Supplementary Note: Sequential Edits to a 72-Residue Minibinder for a GPP34 Family Phosphoprotein

The target is a GPP34 family phosphoprotein from Leptolinea sp.

Target sequence: MLSVPEKLFLLSLYEKRNGSIQTNKSSLLPYGLIAGGLIQLILSGEGTINSSRKFIILNPATGYLSIPADLIHHILYEKDFRKCTFWIETLGRKRKKIEEVFLNHFVDSKILVLEGQVYRFSTEKDSTGKFNEKEEIRRQILGRGAISSETLAVVKLMNAVHLLDHLFTCDEIKPMHFQIDNLKNSVPQEEIVKQVDADILGIVDSLNQIIGNEKE

Starting binder sequence: DLLERFIRNGPEIVEVLRERYGPAAEARGRELLEAHVEKLRTARARGREEEAPEIQRRFARGVRRIRREANR

Structure prediction before any mutation:
Amino acid sequence: MLSVPEKLFLLSLYEKRNGSIQTNKSSLLPYGLIAGGLIQLILSGEGTINSSRKFIILNPATGYLSIPADLIHHILYEKDFRKCTFWIETLGRKRKKIEEVFLNHFVDSKILVLEGQVYRFSTEKDSTGKFNEKEEIRRQILGRGAISSETLAVVKLMNAVHLLDHLFTCDEIKPMHFQIDNLKNSVPQEEIVKQVDADILGIVDSLNQIIGNEKE
Amino acid sequence: DLLERFIRNGPEIVEVLRERYGPAAEARGRELLEAHVEKLRTARARGREEEAPEIQRRFARGVRRIRREANR
Repeated sequence: MLSVPEKLFLLSLYEKRNGSIQTNKSSLLPYGLIAGGLIQLILSGEGTINSSRKFIILNPATGYLSIPADLIHHILYEKDFRKCTFWIETLGRKRKKIEEVFLNHFVDSKILVLEGQVYRFSTEKDSTGKFNEKEEIRRQILGRGAISSETLAVVKLMNAVHLLDHLFTCDEIKPMHFQIDNLKNSVPQEEIVKQVDADILGIVDSLNQIIGNEKE
Repeated sequence: DLLERFIRNGPEIVEVLRERYGPAAEARGRELLEAHVEKLRTARARGREEEAPEIQRRFARGVRRIRREANR
């Protein structure tokens, strides 16, 4: 199963008519990917945030996570704890390095293949992986059931970095714009899930501060 | 320096245990932290700094145990 930052990166990609993959060159996407990595550490139980939005690493990096989240885990564990905004801003500036990490990881995990200098989706993995990820998110958001913490995270991140049109059509976005800004699970949740969701929203708030989303 | 980072970061981990699970979890976390800081200091004093990663892993396992038990 793909992690939150892997889903965000996958859903950001463009596929040209000839099947070649083009990366999204948004200046905002790298910040969203770092926030996604922090959220993944929350979801795995390796990290949390305190009342002042400082990101607290609970465990040493162990290599159990996917490489993007594991790399963030290692960096943060080696340093003093800092606010989520500090990490999002400081690491998010490294667009080229972030893109390289995800592309190499997707090749290594056989999501993509590199033929010469051209990326394509791998036929060795289910080639509908991006479609399946998109459709599951759409099913949860457009349906009436519970919204998973992962789906909440991906939708909030994509909204923050202005990629909602990769998930929903223009006609779907128009009526849900206010609802996405206030998205929360309307189904009763266990106390632990409520805590995780609150931490996710705290990281999304930190992302919004860094990228200036108050203008949306 | 792992020992100095552990001394600085450990109290913040214990404070999160308090914020999330209350004073009983904080007390367990503080006891765990103090024990592992002492183990790290002893290893350093004896020139056995190669033991530090395992001491840190044991601390992390203890924190995970406190969280699991508090979540029940």

All structures, contacts and binding outcomes below are computational estimates drawn from predicted interfaces; none has been measured.

The first edit is p.Arg67Phe, made in the starting design, which serves as the first template. Arg67 lies on the binder's helix 3 and packs against target Leu58. Consider p.Arg67Phe, which is predicted to leave binding about where it was, so the template stays unchanged. Phe67 makes no steady contact of its own, while binder Ala60 moves onto Leu58 and binder Ile13 onto target Ile56. These neighboring contacts may offset the loss of the arginine's packing.

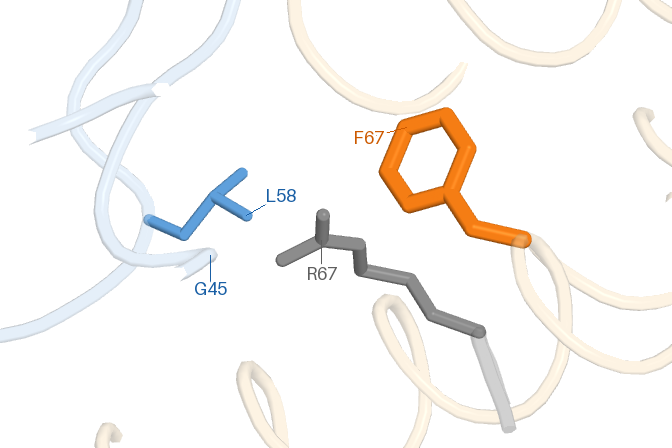
Close-up of p.Arg67Phe, with the old side chain in gray, the new one in orange and target residues Gly45 and Leu58 in blue. Only one of the repeated predictions is pictured each time, with dashes for its possible hydrogen bonds; only those that persist from model to model count as bonds in the text.

The next variant combines p.Asp1Ser, in the loop at the binder's N-terminus, with p.Pro23Ala, on helix 2. Neither original residue touches the target steadily. It seems that the p.Asp1Ser, p.Pro23Ala variant binds the target more strongly than the template, by prediction, and it becomes the new template. Ser1 and Ala23 make no steady contacts either, and binder Asn71 loses its packing on target Ile192. The contacts do not explain the gain, and the two edits cannot be separated.

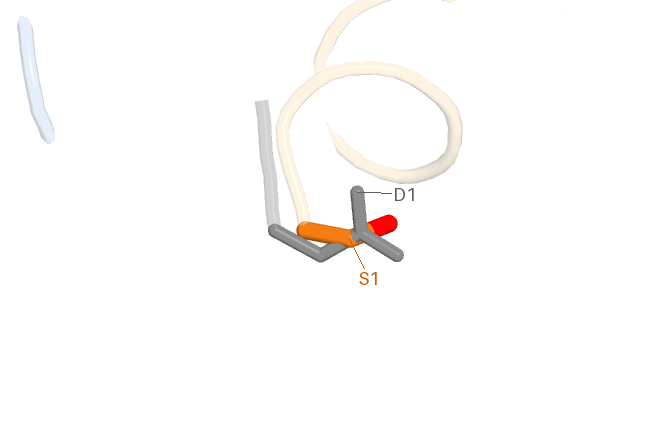
Close-up of p.Asp1Ser, with no target residue close enough to be drawn.

Two polar positions change together in p.Arg20Val and p.Gln56Asp. Arg20, on helix 1, forms a salt bridge with target Asp199, hydrogen bonds to Thr48 and to the backbone of Ile49, and packs on Gln195. Gln56, on helix 3, hydrogen bonds to and packs on target Tyr77. The pair p.Arg20Val, p.Gln56Asp in the binder, when compared with the template, produces far looser predicted binding, and is not carried forward. The modelled interface is too uncertain for new contacts to be read. Valine has neither charge nor hydrogen-bonding groups to replace those of Arg20, which probably contributes, though the share of each edit is unknown.

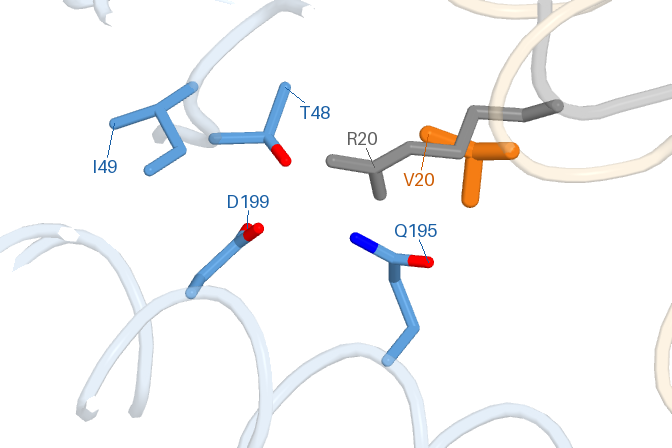
Close-up of p.Arg20Val with target residues Thr48, Ile49, Gln195 and Asp199.

On helix 1, p.Asn9Leu is paired with p.Glu19Thr. Asn9 hydrogen bonds to the backbone of target Lys79 and packs on Phe81; Glu19 hydrogen bonds to Ser51, through both its side chain and its backbone. Entry note: the p.Asn9Leu, p.Glu19Thr variant of this binder is predicted to bind the target far less tightly than the template, which is kept. Leu9 still packs on Phe81 but has no polar group for Lys79, and Thr19 makes no steady contact. The lost hydrogen bonds are a likely shared cause. Binder Arg5 also loses its salt bridge with target Glu78.

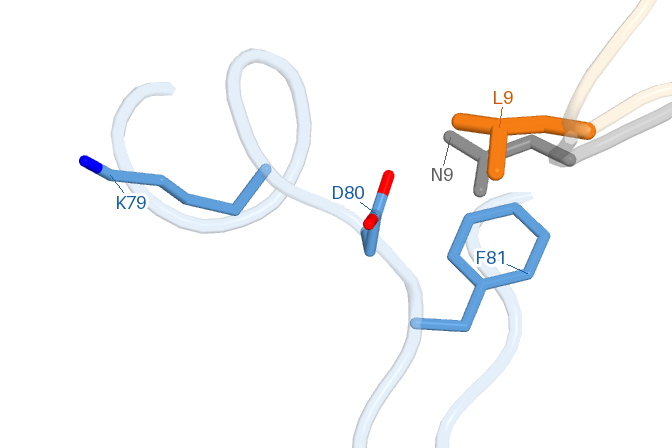
Close-up of p.Asn9Leu with target residues Lys79, Asp80 and Phe81.

A single edit, p.Gln56Glu, returns to the helix 3 residue that hydrogen bonds to and packs on target Tyr77. Consider p.Gln56Glu, which is predicted to improve binding; it is carried forward in the new template. Glu56 keeps both contacts with Tyr77 and adds packing on target Pro60. Glutamate is nearly the same size as glutamine but carries a negative charge, which may strengthen its hydrogen bond to the tyrosine.

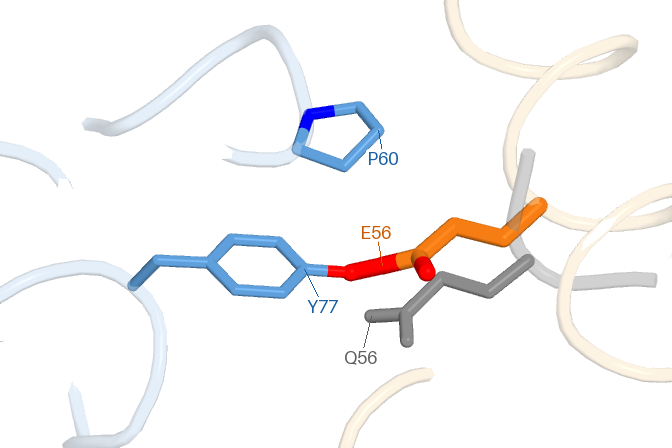
Close-up of p.Gln56Glu with target residues Pro60 and Tyr77.

Next come p.Asn9Glu and p.Glu12Leu, about one turn apart on helix 1. In this template, Asn9 packs on target Phe81, while Glu12 packs on the same phenylalanine and forms a salt bridge with Lys54. It seems that the p.Asn9Glu, p.Glu12Leu variant binds the target far less strongly than the template in the model, so the template stands. No reliable new contacts can be described. Leucine cannot pair with the positive charge of Lys54, a plausible part of the loss, but the contribution of Glu9 remains unresolved.

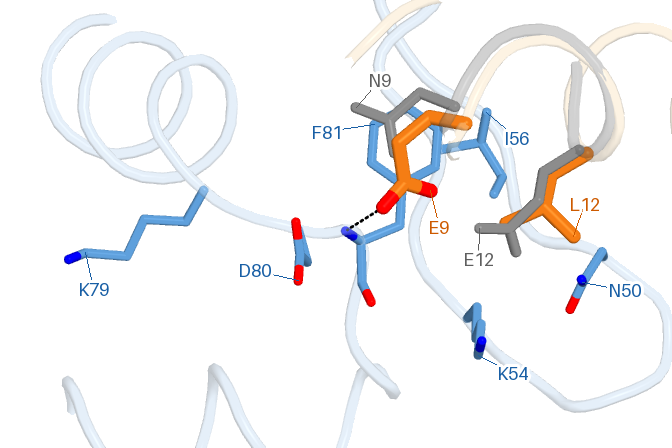
Close-up of p.Asn9Glu and p.Glu12Leu with target residues Asn50, Lys54, Ile56, Lys79, Asp80 and Phe81.

Two edits fall near the start of helix 1: p.Leu2Ala and p.Glu4Arg. Leu2 only grazes target Tyr77, and Glu4 has no steady contact. The pair p.Leu2Ala, p.Glu4Arg in the binder, when compared with the template, produces tighter predicted binding and is carried forward. Neither new residue touches the target steadily. Elsewhere, Asn9 regains its hydrogen bond to the backbone of Lys79, while Glu56 gives up Pro60. The regained bond may help, but the contacts do not show how these edits cause it or which one matters.

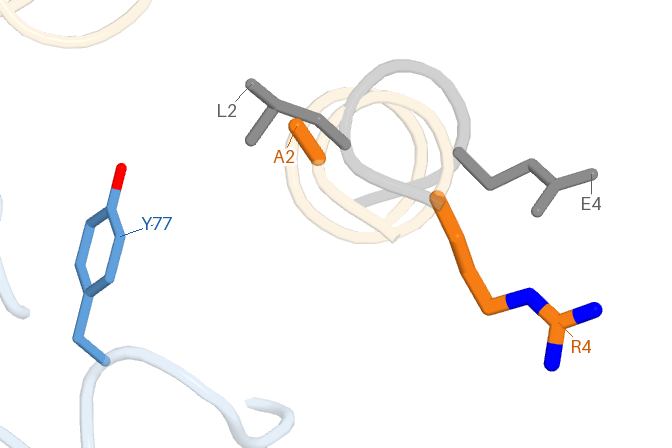
Close-up of p.Leu2Ala and p.Glu4Arg with target residue Tyr77.

The edit p.Arg5Ile replaces a helix 1 arginine that packs on target Tyr77 and Glu78 and forms a salt bridge with Glu78. Entry note: the p.Arg5Ile variant of this binder is predicted to bind the target far less tightly than the template, and the edit is dropped. Ile5 packs on Lys79 instead. Uncharged isoleucine cannot pair with Glu78, which likely accounts for much of the loss, even though binder Val16 and Arg67 gain contacts elsewhere.

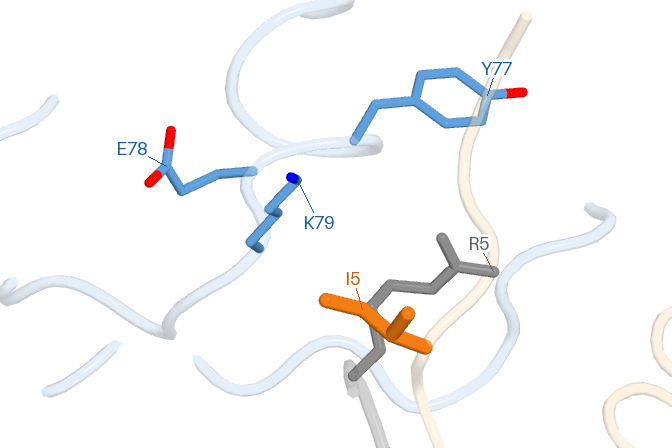
Close-up of p.Arg5Ile with target residues Tyr77, Glu78 and Lys79.

Neighboring helix 1 positions change in p.Glu12Arg and p.Ile13Trp. Glu12 holds Lys54 by a salt bridge and packs on Phe81; Ile13 also packs on Phe81. Consider p.Glu12Arg with p.Ile13Trp, a pair predicted to worsen binding greatly; the template is retained. The model gives no dependable placement for either new side chain. Arg12 would bring positive charge toward positive Lys54, and Trp13 is much bulkier than isoleucine. Either could contribute, and the variant does not separate them.

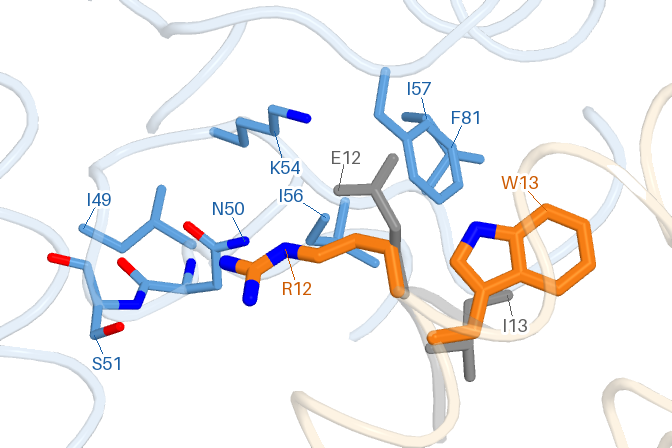
Close-up of p.Ile13Trp and p.Glu12Arg, laid onto the earlier design's pose, with target residues Ile49, Asn50, Ser51, Lys54, Ile56, Ile57 and Phe81.

The pair p.Phe6Ile and p.Glu12Leu also lies on helix 1. Phe6 merely brushes target Tyr77, whereas Glu12 has its salt bridge to Lys54 and its packing on Phe81. It seems that the p.Phe6Ile, p.Glu12Leu variant binds the target far less strongly than the template, again by prediction, and it is set aside. Leu12 still packs on Phe81, but the salt bridge is gone, and Ile6 has no steady contact. Loss of the charge pair is the clearest likely cause, though Asn9 and Ile13 also lose contacts.

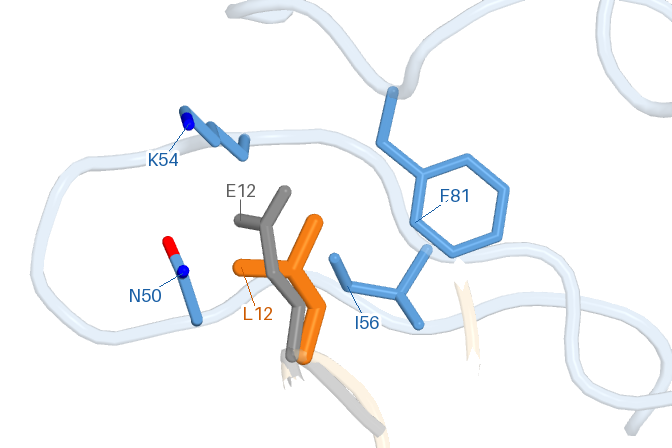
Close-up of p.Glu12Leu with target residues Asn50, Lys54, Ile56 and Phe81.

In p.Arg5Glu, the residue that packs on Tyr77 and Glu78 and pairs with Glu78 has its charge reversed. The edit p.Arg5Glu in the binder, when compared with the template, produces far looser predicted binding, and the template does not change. Glu5 still packs on Glu78, but now two negative charges sit close together. Their repulsion is the probable reason.

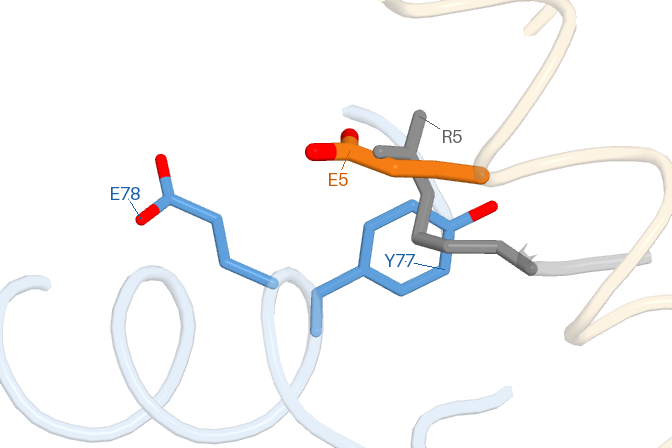
Close-up of p.Arg5Glu with target residues Tyr77 and Glu78.

The next variant joins p.Phe6Tyr on helix 1 to p.Glu56Ile on helix 3. Phe6 grazes target Tyr77; Glu56 hydrogen bonds to and packs on it. Entry note: the p.Phe6Tyr, p.Glu56Ile variant of this binder is predicted to bind the target far less tightly than the template, and neither edit is kept. Tyr6 still only grazes Tyr77, while Ile56 shifts to Pro60. Isoleucine's side chain cannot form the lost hydrogen bond, a likely contributor, although the pairing leaves some doubt.

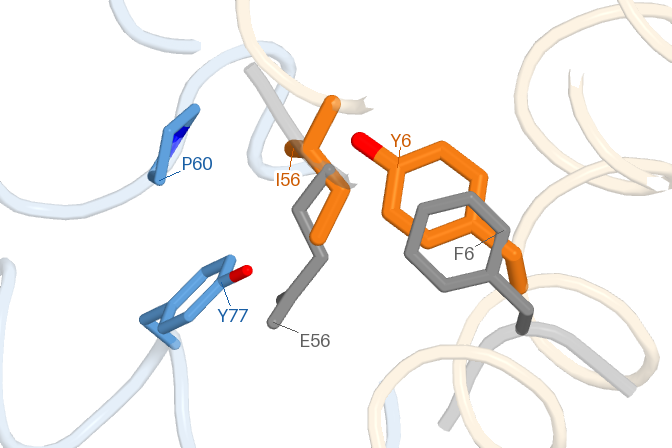
Close-up of p.Glu56Ile and p.Phe6Tyr with target residues Pro60 and Tyr77.

On helix 3, p.Arg57Glu accompanies p.Arg67Phe. Arg57 lightly touches target Pro60, and Arg67 lightly touches Gly45 and Leu58. Consider p.Arg57Glu with p.Arg67Phe, which together are predicted to worsen binding greatly; the template remains in place. Glu57 keeps its slight touch and Phe67 packs on Leu58, so the direct contacts do not explain the drop. Asn9 loses its hydrogen bond to Lys79, and Glu19 its packing on Ser51. Arg67Phe alone was roughly neutral in the starting design, which makes Arg57Glu or the combination suspect, but the template has changed since then.

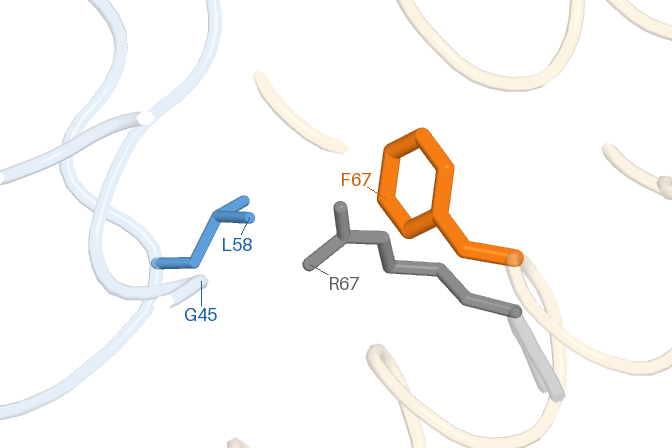
Close-up of p.Arg67Phe with target residues Gly45 and Leu58.

Two adjacent helix 3 edits follow, p.Val63Thr and p.Arg64Gln. Val63 has slight contact with target Leu58, and Arg64 hydrogen bonds to Asn59. It seems that the p.Val63Thr, p.Arg64Gln variant binds the target less strongly than the template, as modelled, and it is not adopted. Neither new residue makes a steady contact. Glutamine is shorter than arginine, which may explain the lost hydrogen bond, but the edits were not tested apart.

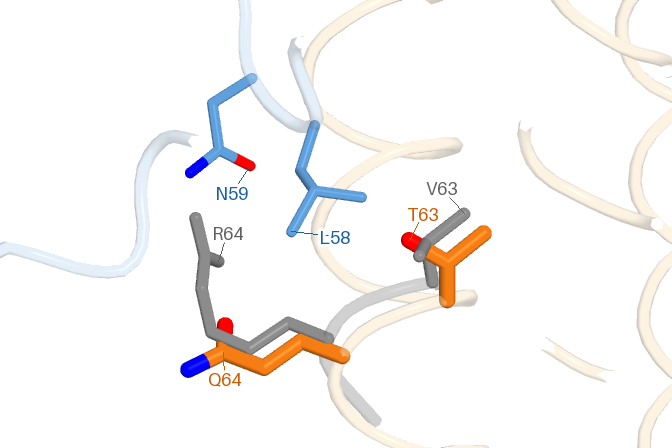
Close-up of p.Arg64Gln and p.Val63Thr with target residues Leu58 and Asn59.

The edit p.Glu19Asp keeps the charge but shortens a helix 1 side chain that packs on target Ser51 and hydrogen bonds to its side chain and backbone. The edit p.Glu19Asp in the binder, when compared with the template, produces looser predicted binding, so Glu19 stays. Asp19 only grazes Ser51, and both hydrogen bonds disappear. The shorter side chain probably falls short of them.

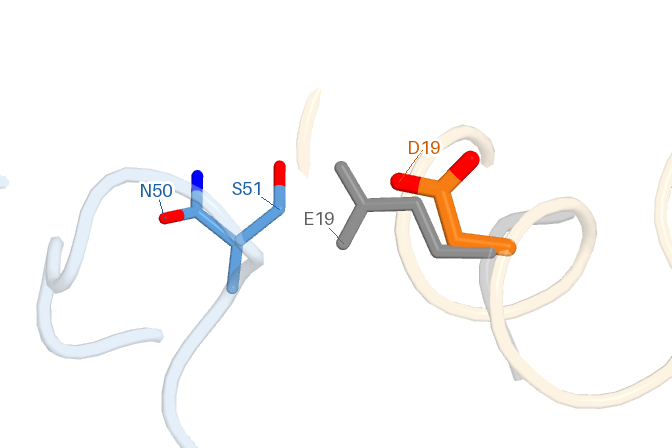
Close-up of p.Glu19Asp with target residues Asn50 and Ser51.

The variant with p.Glu12Arg and p.Ala60Glu alters both long helices. Glu12 pairs with target Lys54 and packs on Phe81, while Ala60, on helix 3, packs on Asn59. Entry note: the p.Glu12Arg, p.Ala60Glu variant of this binder is predicted to bind the target far less tightly than the template, which is left as it is. The new contacts cannot be read with confidence. Placing arginine opposite Lys54 replaces attraction with likely repulsion, and the larger, charged Glu60 may add to the problem.

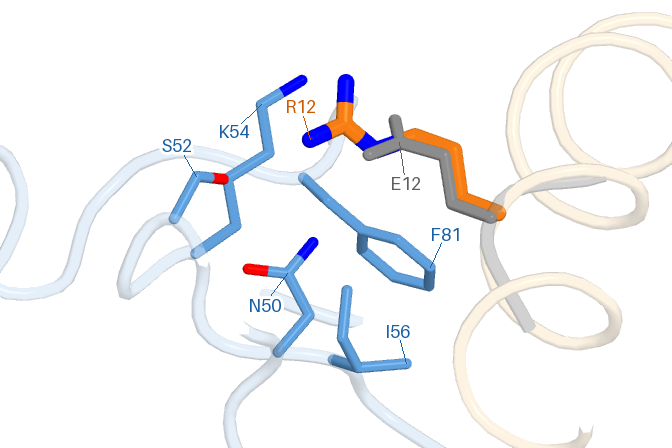
Close-up of p.Glu12Arg, laid onto the earlier design's pose, with target residues Asn50, Ser52, Lys54, Ile56 and Phe81.

Both p.Arg5Tyr and p.Arg8Tyr replace helix 1 arginines that form salt bridges, Arg5 with target Glu78 and Arg8 with Asp80. Arg5 also packs on Tyr77 and Glu78. Consider p.Arg5Tyr with p.Arg8Tyr, predicted to worsen binding greatly; both arginines are retained. Tyr5 packs on Tyr77 and hydrogen bonds to the backbone of Ile57, but Tyr8 has no steady contact. Losing two charge pairs is the likely reason, and the new aromatic contact does not make up for it.

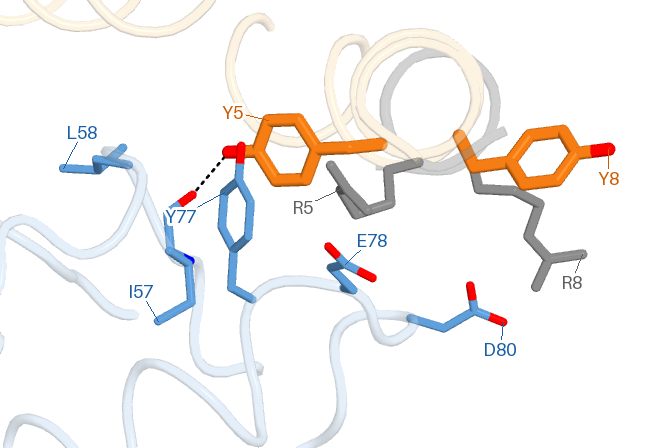
Close-up of p.Arg5Tyr and p.Arg8Tyr with target residues Ile57, Leu58, Tyr77, Glu78 and Asp80.

The single edit p.Ile13Phe enlarges the helix 1 residue that packs on target Phe81. It seems that the p.Ile13Phe variant binds the target far less strongly than the template, according to the model, and the edit is not carried forward. Phe13 packs on Leu58 rather than Phe81, and binder Glu56 and Arg64 lose their hydrogen bonds to Tyr77 and Asn59. The larger ring may disturb the fit of its neighbors.

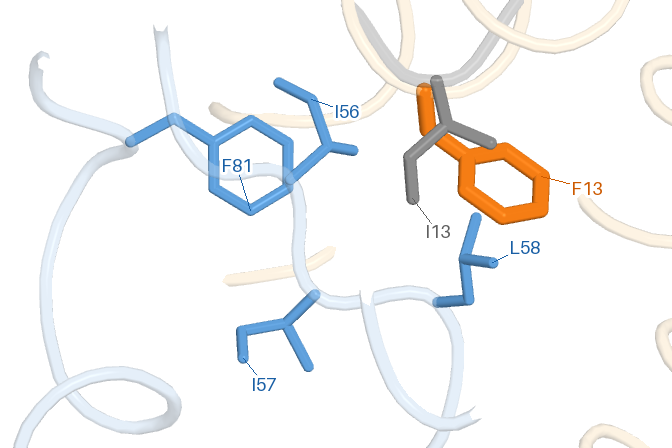
Close-up of p.Ile13Phe with target residues Ile56, Ile57, Leu58 and Phe81.

The best design is therefore the template carrying p.Asp1Ser, p.Leu2Ala, p.Glu4Arg, p.Pro23Ala and p.Gln56Glu, predicted to bind far better than the starting design.

Final binder sequence: SALRRFIRNGPEIVEVLRERYGAAAEARGRELLEAHVEKLRTARARGREEEAPEIERRFARGVRRIRREANR

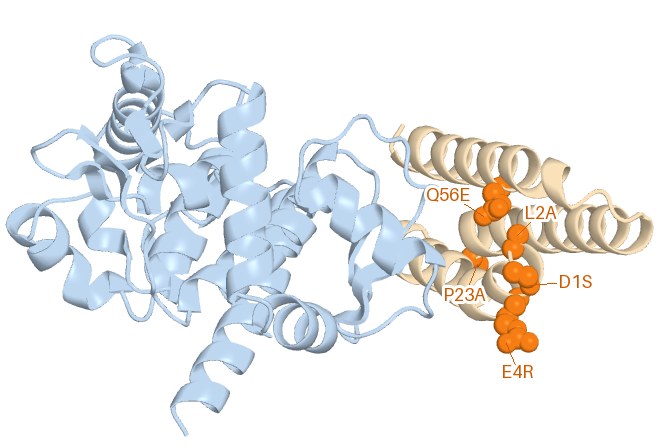
The whole final complex, with the target in pale blue, the binder in pale orange and the side chains that differ from the start as orange spheres.

For this target, the predictions favor a helix 1 whose charges match the surface it meets. Position 5 needs a positive side chain for Glu78: isoleucine and glutamate each fail alone, and tyrosine fails alongside an edit at position 8, where arginine pairs with Asp80. Position 12 favors glutamate for Lys54; leucine and arginine accompany large losses, though always with a second edit. Position 19 favors the full length of glutamate at Ser51, and position 13 a compact isoleucine near Phe81. Arg20, with its several polar contacts, and Asn9, which can combine packing on Phe81 with a hydrogen bond to Lys79, also look worth keeping, but their replacements were tested only in pairs. On helix 3, position 56 favors glutamate for Tyr77, with Arg64 near Asn59 and small Ala60 as more tentative preferences. The things to avoid are like charges facing each other, greasy replacements for paired polar groups, and extra bulk at position 13. Gains also came with edits that make no steady contact with the target, so contacts alone do not account for the whole prediction.